A nanobody against a gammaproteobacterial acyl carrier protein

The target was an acyl carrier protein from Gammaproteobacteria: MNSYEQSYQQTLQQLKEKLIELFELEEAELVADARLYQDLDIDSIDTVDLMVELKKHIGKDLSPKLFKDARTIDDVVKIIVEI

The starting nanobody, numbered sequentially along its chain: QVQLVESGGGLVQAGGSLRLSCAASGFTLSPNIAYWYRQAPGKEREWVAAIRASDGRTRYADSVKGRFTISRDNAKNTVYLQMNSLKPEDTAVYYCNVLVLRTPLGGDEYWGQGTQVTVSA

Predicted complex (target, then binder):
């Protein structure tokens, strides 16, 4: 597994853990192509808590402008890895 | 031209109250999310509260729950922060921020210039 793939998998797991913790989602729902709103019913106000927790855990600048086009779990993970 | 203008800051004794306002122009608050952030001297800017203007749903940082209330008046295109039971630790520059969403997680941000709140012991 190359360095990018390792970073992707680590970030994916971190995101999934927070989604389960904050929104009581099941791991089986958290597939890479799952859409945050349409498939997981996560709306914009719910993500306020998510972004606060991710920033604390990951330590990167998770500016909302980076996520303008992020619709799926995969989108979010790729953006975070590339910061 | 998009503009956010904060007002209502000042000096207040511990235990007192202040109400901050953030007047928006150049866009409509609904359906966007408005935030209050604060930055104390020597500290990183921290999130305080958020409101979705369309339905009034709110979120708060743990440090302010039960003491601060975020609200909005869509007719006036304005967001408020009612701050009660103020502590010296609440001393900071308070910033209004509006996120014009393109996705549930992100979009274009607009910031005000901030208003100073000072809480004396």
């Amino acid at each position: 597994m190359n360095s990018y793939e390792q970073s992707y998998q680590q970030t994916l797991q971190q995101l999934k853990e927070k989604l389960i913790e904050l929104f009581e989602l099941e791991e089986a729902e958290l597939v890479a192509d799952a859409r945050l709103y349409q498939d997981l019913d996560i709306d914009s106000i719910d993500t306020v808590d998510l972004m606060v927790e991710l920033k604390k855990h990951i330590g990167k600048d998770l500016s909302p402008k980076l996520f303008k086009d992020a619709r799926t779990i995969d989108d979010v993970v790729k953006i975070i890895v590339e910061i | 031209q998009v503009q956010l203008v904060e007002s209502g800051g000042g000096l207040v004794q511990a235990g007192g109250s202040l109400r901050l306002s953030c007047a928006a122009s150049g866009f409509t608050l609904s359906p966007n999310i408005a935030y209050w952030y604060r930055q104390a001297p020597g500290k990183e800017r921290e999130w305080v509260a958020a409101i979705r203007a369309s339905d009034g749903r709110t979120r708060y940082a743990d440090s302010v729950k039960g003491r601060f209330t975020i609200s909005r008046d869509n007719a006036k295109n304005t967001v408020y922060l009612q701050m009660n039971s103020l502590k010296p630790e609440d001393t900071a520059v308070y910033y209004c921020n509006v996120l014009v969403l393109r996705t549930p997680l992100g979009g274009d941000e607009y910031w005000g210039q901030g208003t100073q709140v000072t809480v004396s012991a």

Every structure and every effect on binding described here was predicted by computation, and none was measured.

With G107Q in place, the nanobody was predicted to bind less well than the starting design. Gly107, in CDR3, had made a backbone-to-backbone hydrogen bond with the target's Pro64, whereas the mutant could not be docked reliably. Glutamine has the same backbone groups, so the loop may have needed glycine's small size or flexibility. The starting sequence remained the working design.

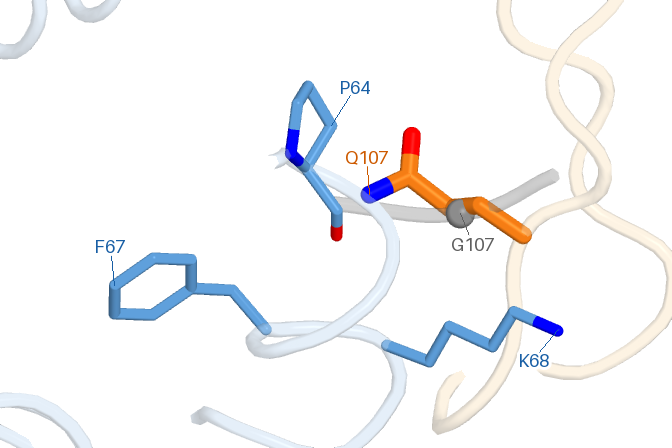
G107Q laid onto the earlier pose near Pro64, Phe67 and Lys68, with the old side chain gray, the new one orange and target residues blue. Here and below, any dashes link polar atoms that lie close in one sampled model; the text follows the consensus of the predictions, so the two can differ.

Carrying L105F, the binder was expected to attach about as firmly as the working design. Leu105 of CDR3 sat in a largely hydrophobic patch formed by the target's Leu36, Thr47, Met51, Phe67 and Val76. Phenylalanine kept these partners and also reached Leu50. The patch evidently had room for a ring without rewarding it, and the mutation was not kept.

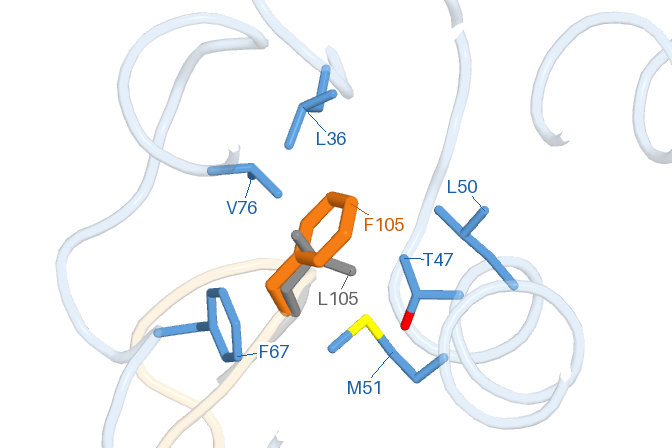
L105F among the target's Leu36, Thr47, Leu50, Met51, Phe67 and Val76.

The L105I mutant was modelled as associating more readily than the working design, and it took over that role. Isoleucine still lay against the target's Leu36, Thr47, Met51 and Phe67 but no longer reached Val76. Taken with the phenylalanine result, this suggested that shape mattered more than reach, perhaps because branching close to the backbone steadied the loop.

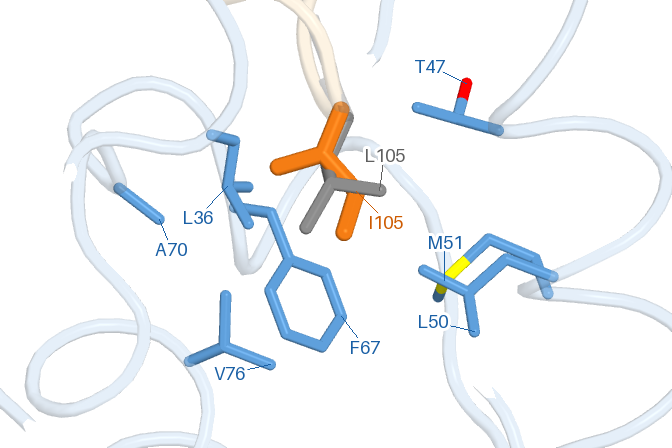
L105I with the target's Leu36, Thr47, Met51, Phe67 and neighboring residues.

I33H appeared to leave predicted affinity much lower, and it was discarded. Ile33, in CDR1, had rested on the target's Ser44 and Ile45 at the start of a helix. The histidine mutant gave no dependable complex to inspect, but a flat, polar ring was probably a poor substitute for an aliphatic side chain on this surface.

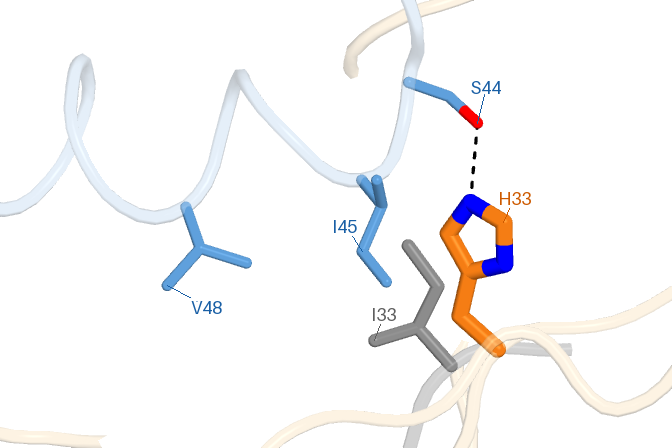
I33H beside the target's Ser44, Ile45 and Val48.

With E109I, the computed binding was weaker, so the working design stood. Glu109 of CDR3 had hydrogen-bonded to the target's Ser63 and leaned on Pro64, while the mutant's placement was uncertain. Isoleucine offers neither a charge nor a side-chain hydrogen bond, and either might have mattered at this polar edge near the target's Lys65.

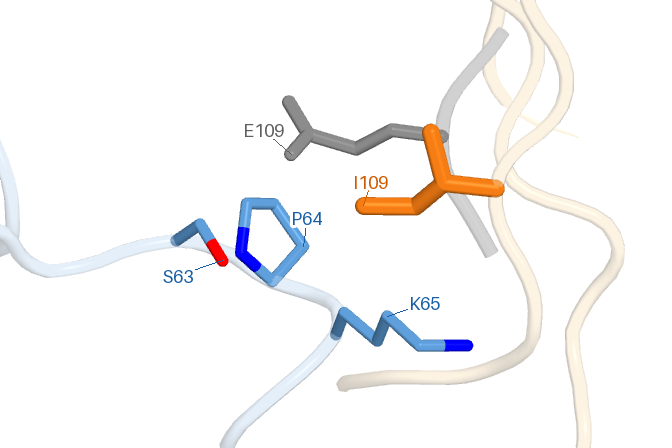
E109I near the target's Ser63, Pro64 and Lys65.

Carrying R52Q, the binder was predicted to hold the target far more firmly, and this mutant became the working design. Arg52, in CDR2, had formed a salt bridge with the target's Asp43, hydrogen-bonded to Ser44 and touched Ile45. Glutamine gave up the salt bridge but kept the rest. Elsewhere, the binder's Pro104 gained a backbone hydrogen bond with Ser44, its Arg59 reached Val48 and its Ile105 met Asp43. Its Tyr35 and Ala50 left Val48, and its Thr103 lost a hydrogen bond to the Phe67 backbone. With Arg57 and Arg59 nearby on the binder, a shorter, neutral residue may have relieved crowding of positive charge.

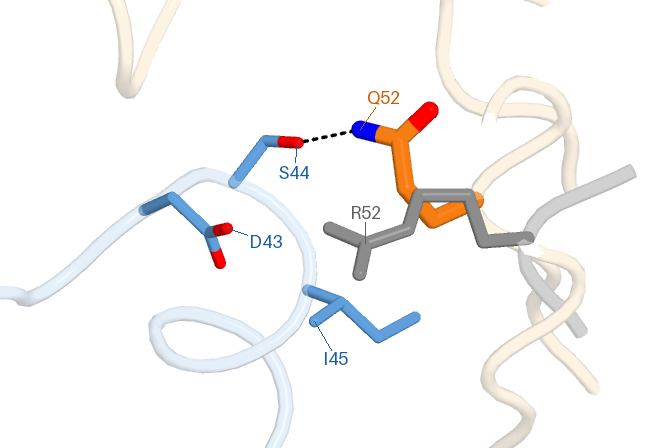
R52Q against the target's Asp43, Ser44 and Ile45.

The E109K mutant associated much less readily in the prediction and was set aside. In the current model Glu109 lay against the target's Lys65, and the new lysine touched both Lys65 and Pro64. The binder's Arg102 also came close to the like charge of the target's Lys68, among other small rearrangements. Replacing an acid with a base plausibly suited this lysine-bearing stretch poorly.

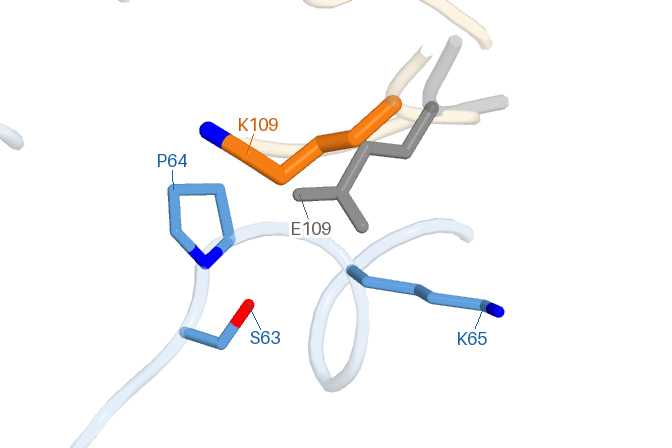
E109K alongside the target's Ser63, Pro64 and Lys65.

L101F seemed to lower the modelled affinity sharply, and leucine was retained. Both side chains contacted the target's Ser44 from CDR3, so the differences lay elsewhere. The binder's Tyr35 and Ala50 returned to Val48 and its Arg102 gained a backbone hydrogen bond to Arg71, but its Pro104 lost the bond to Ser44, and its Ile105 left Asp43 and Ala70. The larger ring may have nudged the loop tip out of place.

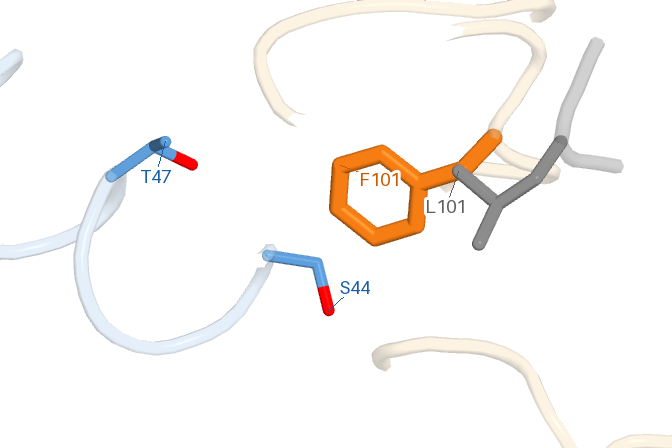
L101F next to the target's Ser44 and Thr47.

With R59Y in place, predicted binding was far poorer, and the mutation was dropped. Arg59 of CDR2 had lain along the target's Ile45, Val48 and Asp49 while forming salt bridges with Asp46 and Asp49. No trustworthy arrangement emerged for the mutant. Tyrosine can pack and donate a hydrogen bond, but it lacks the positive charge that this acidic helix face probably required.

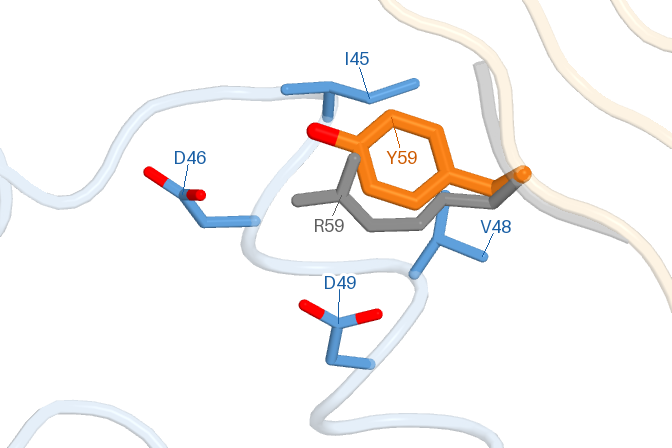
R59Y laid onto the earlier pose, with the target's Ile45, Asp46, Val48 and Asp49.

Carrying R59F, the binder was expected to attach far less firmly, so Arg59 stayed. Again the complex could not be modelled with any certainty. Phenylalanine might have covered the target's Ile45 and Val48, but it had nothing to offer Asp46 and Asp49. Both aromatic mutants pointed to those salt bridges as important, although ring shape could also have contributed.

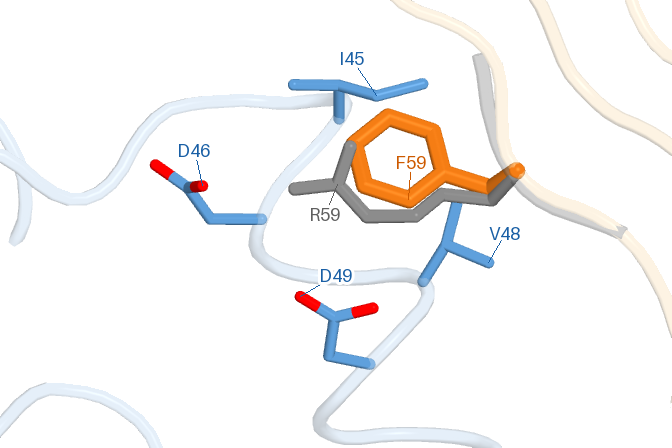
R59F laid onto the earlier pose, facing the target's Ile45, Asp46, Val48 and Asp49.

The P104V mutant was computed to associate more readily and became the working design. Pro104, at the CDR3 tip, had touched the target's Tyr37 and made a backbone hydrogen bond with Ser44. Valine kept Tyr37, added Leu36 and Asp43, and bonded through its backbone to Thr47 instead. The binder's Tyr35 and Ala50 regained Val48, and its Thr103 recovered the bond to Phe67, though its Ile105 left Asp43. Opening the proline ring may have let the tip settle while keeping a compact hydrophobic group there.

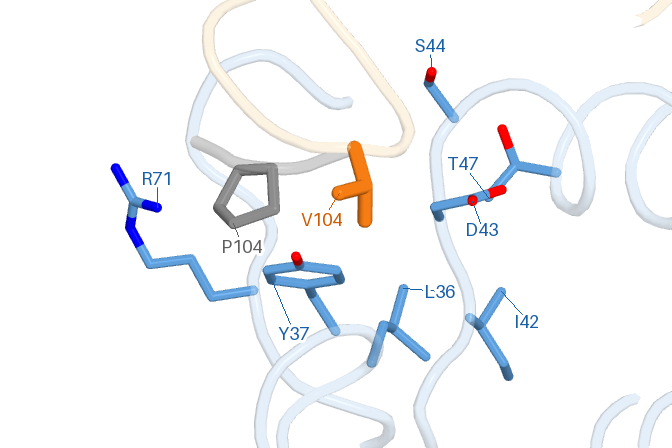
P104V with the target's Leu36, Tyr37, Asp43, Ser44, Thr47 and nearby residues.

I33V appeared to leave predicted affinity about where it was, and it was not adopted. The shorter valine still touched the target's Ser44 but lost Ile45. That contact therefore seemed dispensable, and the contrast with histidine suggested that a compact aliphatic side chain was what counted here.

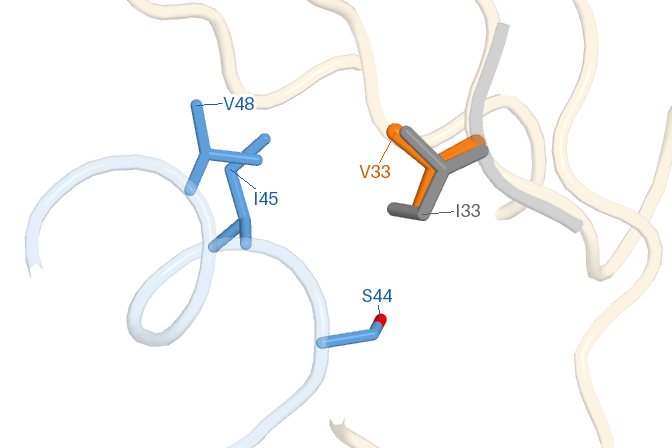
I33V near the target's Ser44, Ile45 and Val48.

With L99V, the modelled binding improved, and the mutation joined the working design. Leucine and valine both rested against the target's Pro64 from the base of CDR3, so the contacts did not explain the gain. Valine's preference for an extended backbone may have helped support the loop.

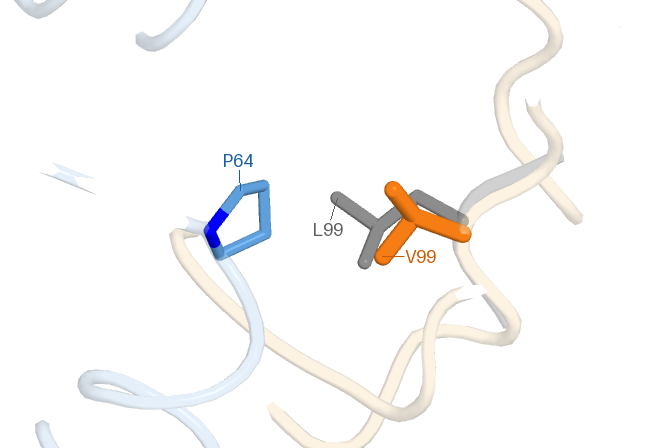
L99V beside the target's Pro64.

Carrying G107A, the binder was predicted to attach much less firmly, and glycine was kept. The backbone hydrogen bond to the target's Pro64 gave way to one with Asp69, and the whole nanobody shifted. Its Tyr35 and Ala50 left Val48 and its Gln52 lost the bond to Ser44. Instead, its Tyr35 met Pro64, its Ile33 met Ile45, and its own Tyr37 bonded to the Lys65 backbone. Even a methyl group seemed too much for this position.

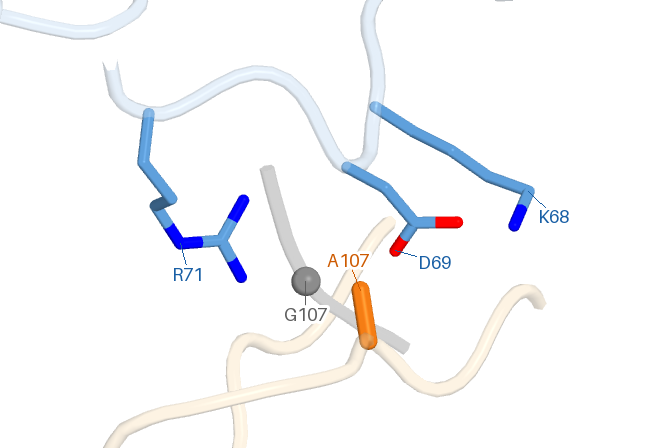
G107A with the old binder laid onto the new pose, near the target's Lys68, Asp69 and Arg71.

The E109W mutant was modelled as associating far less readily, leaving the working design unchanged. Glu109 now touched only the target's Pro64, whereas tryptophan spread across Ser63, Pro64 and Lys65, so broader contact did not help. Isoleucine, lysine and tryptophan all removed a negative charge near Lys65, a plausible common cause, although Glu109 showed no salt bridge.

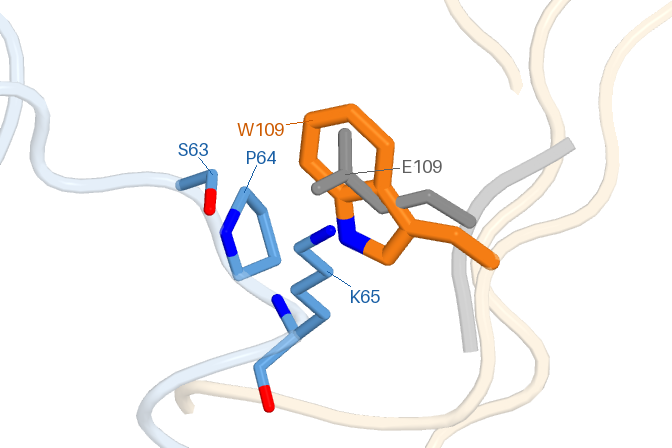
E109W with the target's Ser63, Pro64 and Lys65.

G106R appeared to reduce computed affinity greatly and was rejected. Gly106 of CDR3 had only grazed the target's Pro64, Phe67 and Lys68. Arginine formed a salt bridge with Asp69 but sat near the positive Lys68, and the nanobody moved as it had with G107A, losing the same contacts at Val48 and Ser44. Glycine's slight contact probably reflected a tight turn with little room to fill.

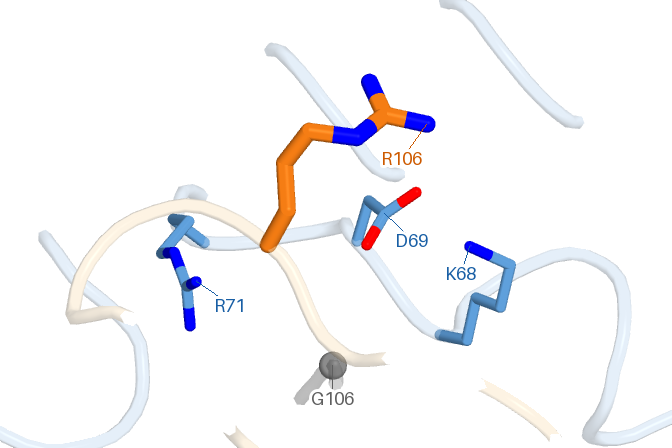
G106R with the old binder laid onto the new pose, beside the target's Lys68, Asp69 and Arg71.

With G107N in place, the binder was predicted to bind far worse, and it too was set aside. Asparagine hydrogen-bonded to the backbone of the target's Lys68 and, through its own backbone, to Asp69. The bond to Pro64 was lost, however, and the same displaced pose returned. Since glutamine, alanine and asparagine all did worse, having any side chain here was the likely problem.

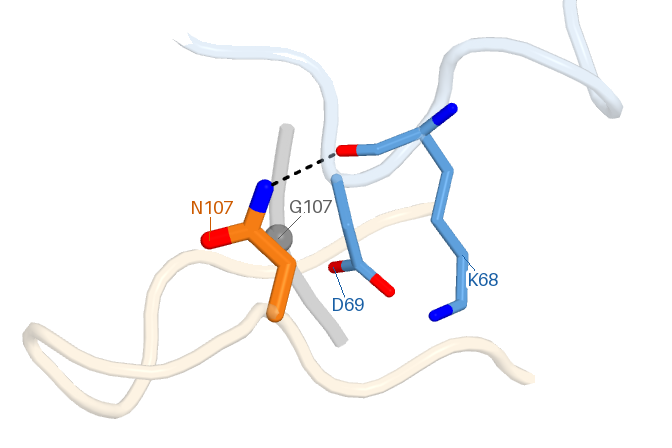
G107N with the old binder laid onto the new pose, next to the target's Lys68 and Asp69.

The best design carried R52Q+L99V+P104V+L105I, had a confidently modelled interface, and was predicted to bind far better than the start: QVQLVESGGGLVQAGGSLRLSCAASGFTLSPNIAYWYRQAPGKEREWVAAIQASDGRTRYADSVKGRFTISRDNAKNTVYLQMNSLKPEDTAVYYCNVVVLRTVIGGDEYWGQGTQVTVSA

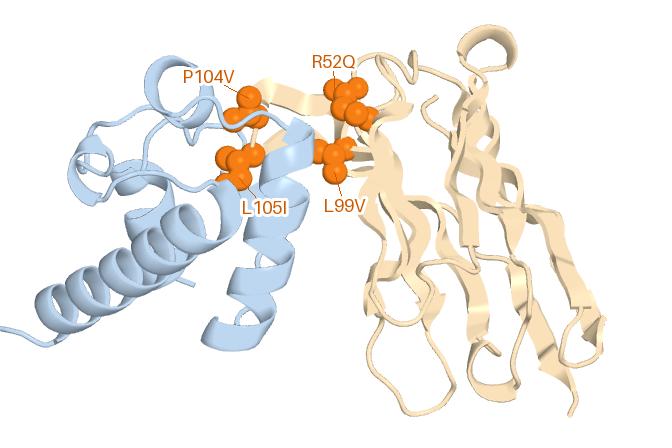
The final complex, with the target pale blue, the binder pale orange and side chains differing from the start as orange spheres.

The predictions favored a binder that engaged both the target's acidic helix and the hydrophobic patch beside it. On the helix, they favored arginine at binder position 59 for Asp46 and Asp49, neutral glutamine at 52 for Ser44, and isoleucine or valine at 33, with leucine preferred to phenylalanine at 101. The binder's Arg57 paired with Asp43, and its Tyr35, Trp47 and Ala50 covered Val48, though none of these was varied.

In CDR3, the predictions favored compact, branched side chains: valine at 99 against the target's Pro64, valine at 104 against Leu36 and Tyr37, and isoleucine at 105 against Leu36, Thr47, Met51, Phe67 and Ala70. Glycines at 106 and 107 and glutamate at 109 were best left alone. The binder's Thr103, bonded to the backbone of Phe67 and Ala70, and its Asp108, paired with Lys68, were untested but persisted in the final model. The changes to avoid were side chains on the glycine turn, loss of the charges at 59 and 109, and rings at 33 and 101. An added contact or salt bridge was no guarantee of better predicted binding.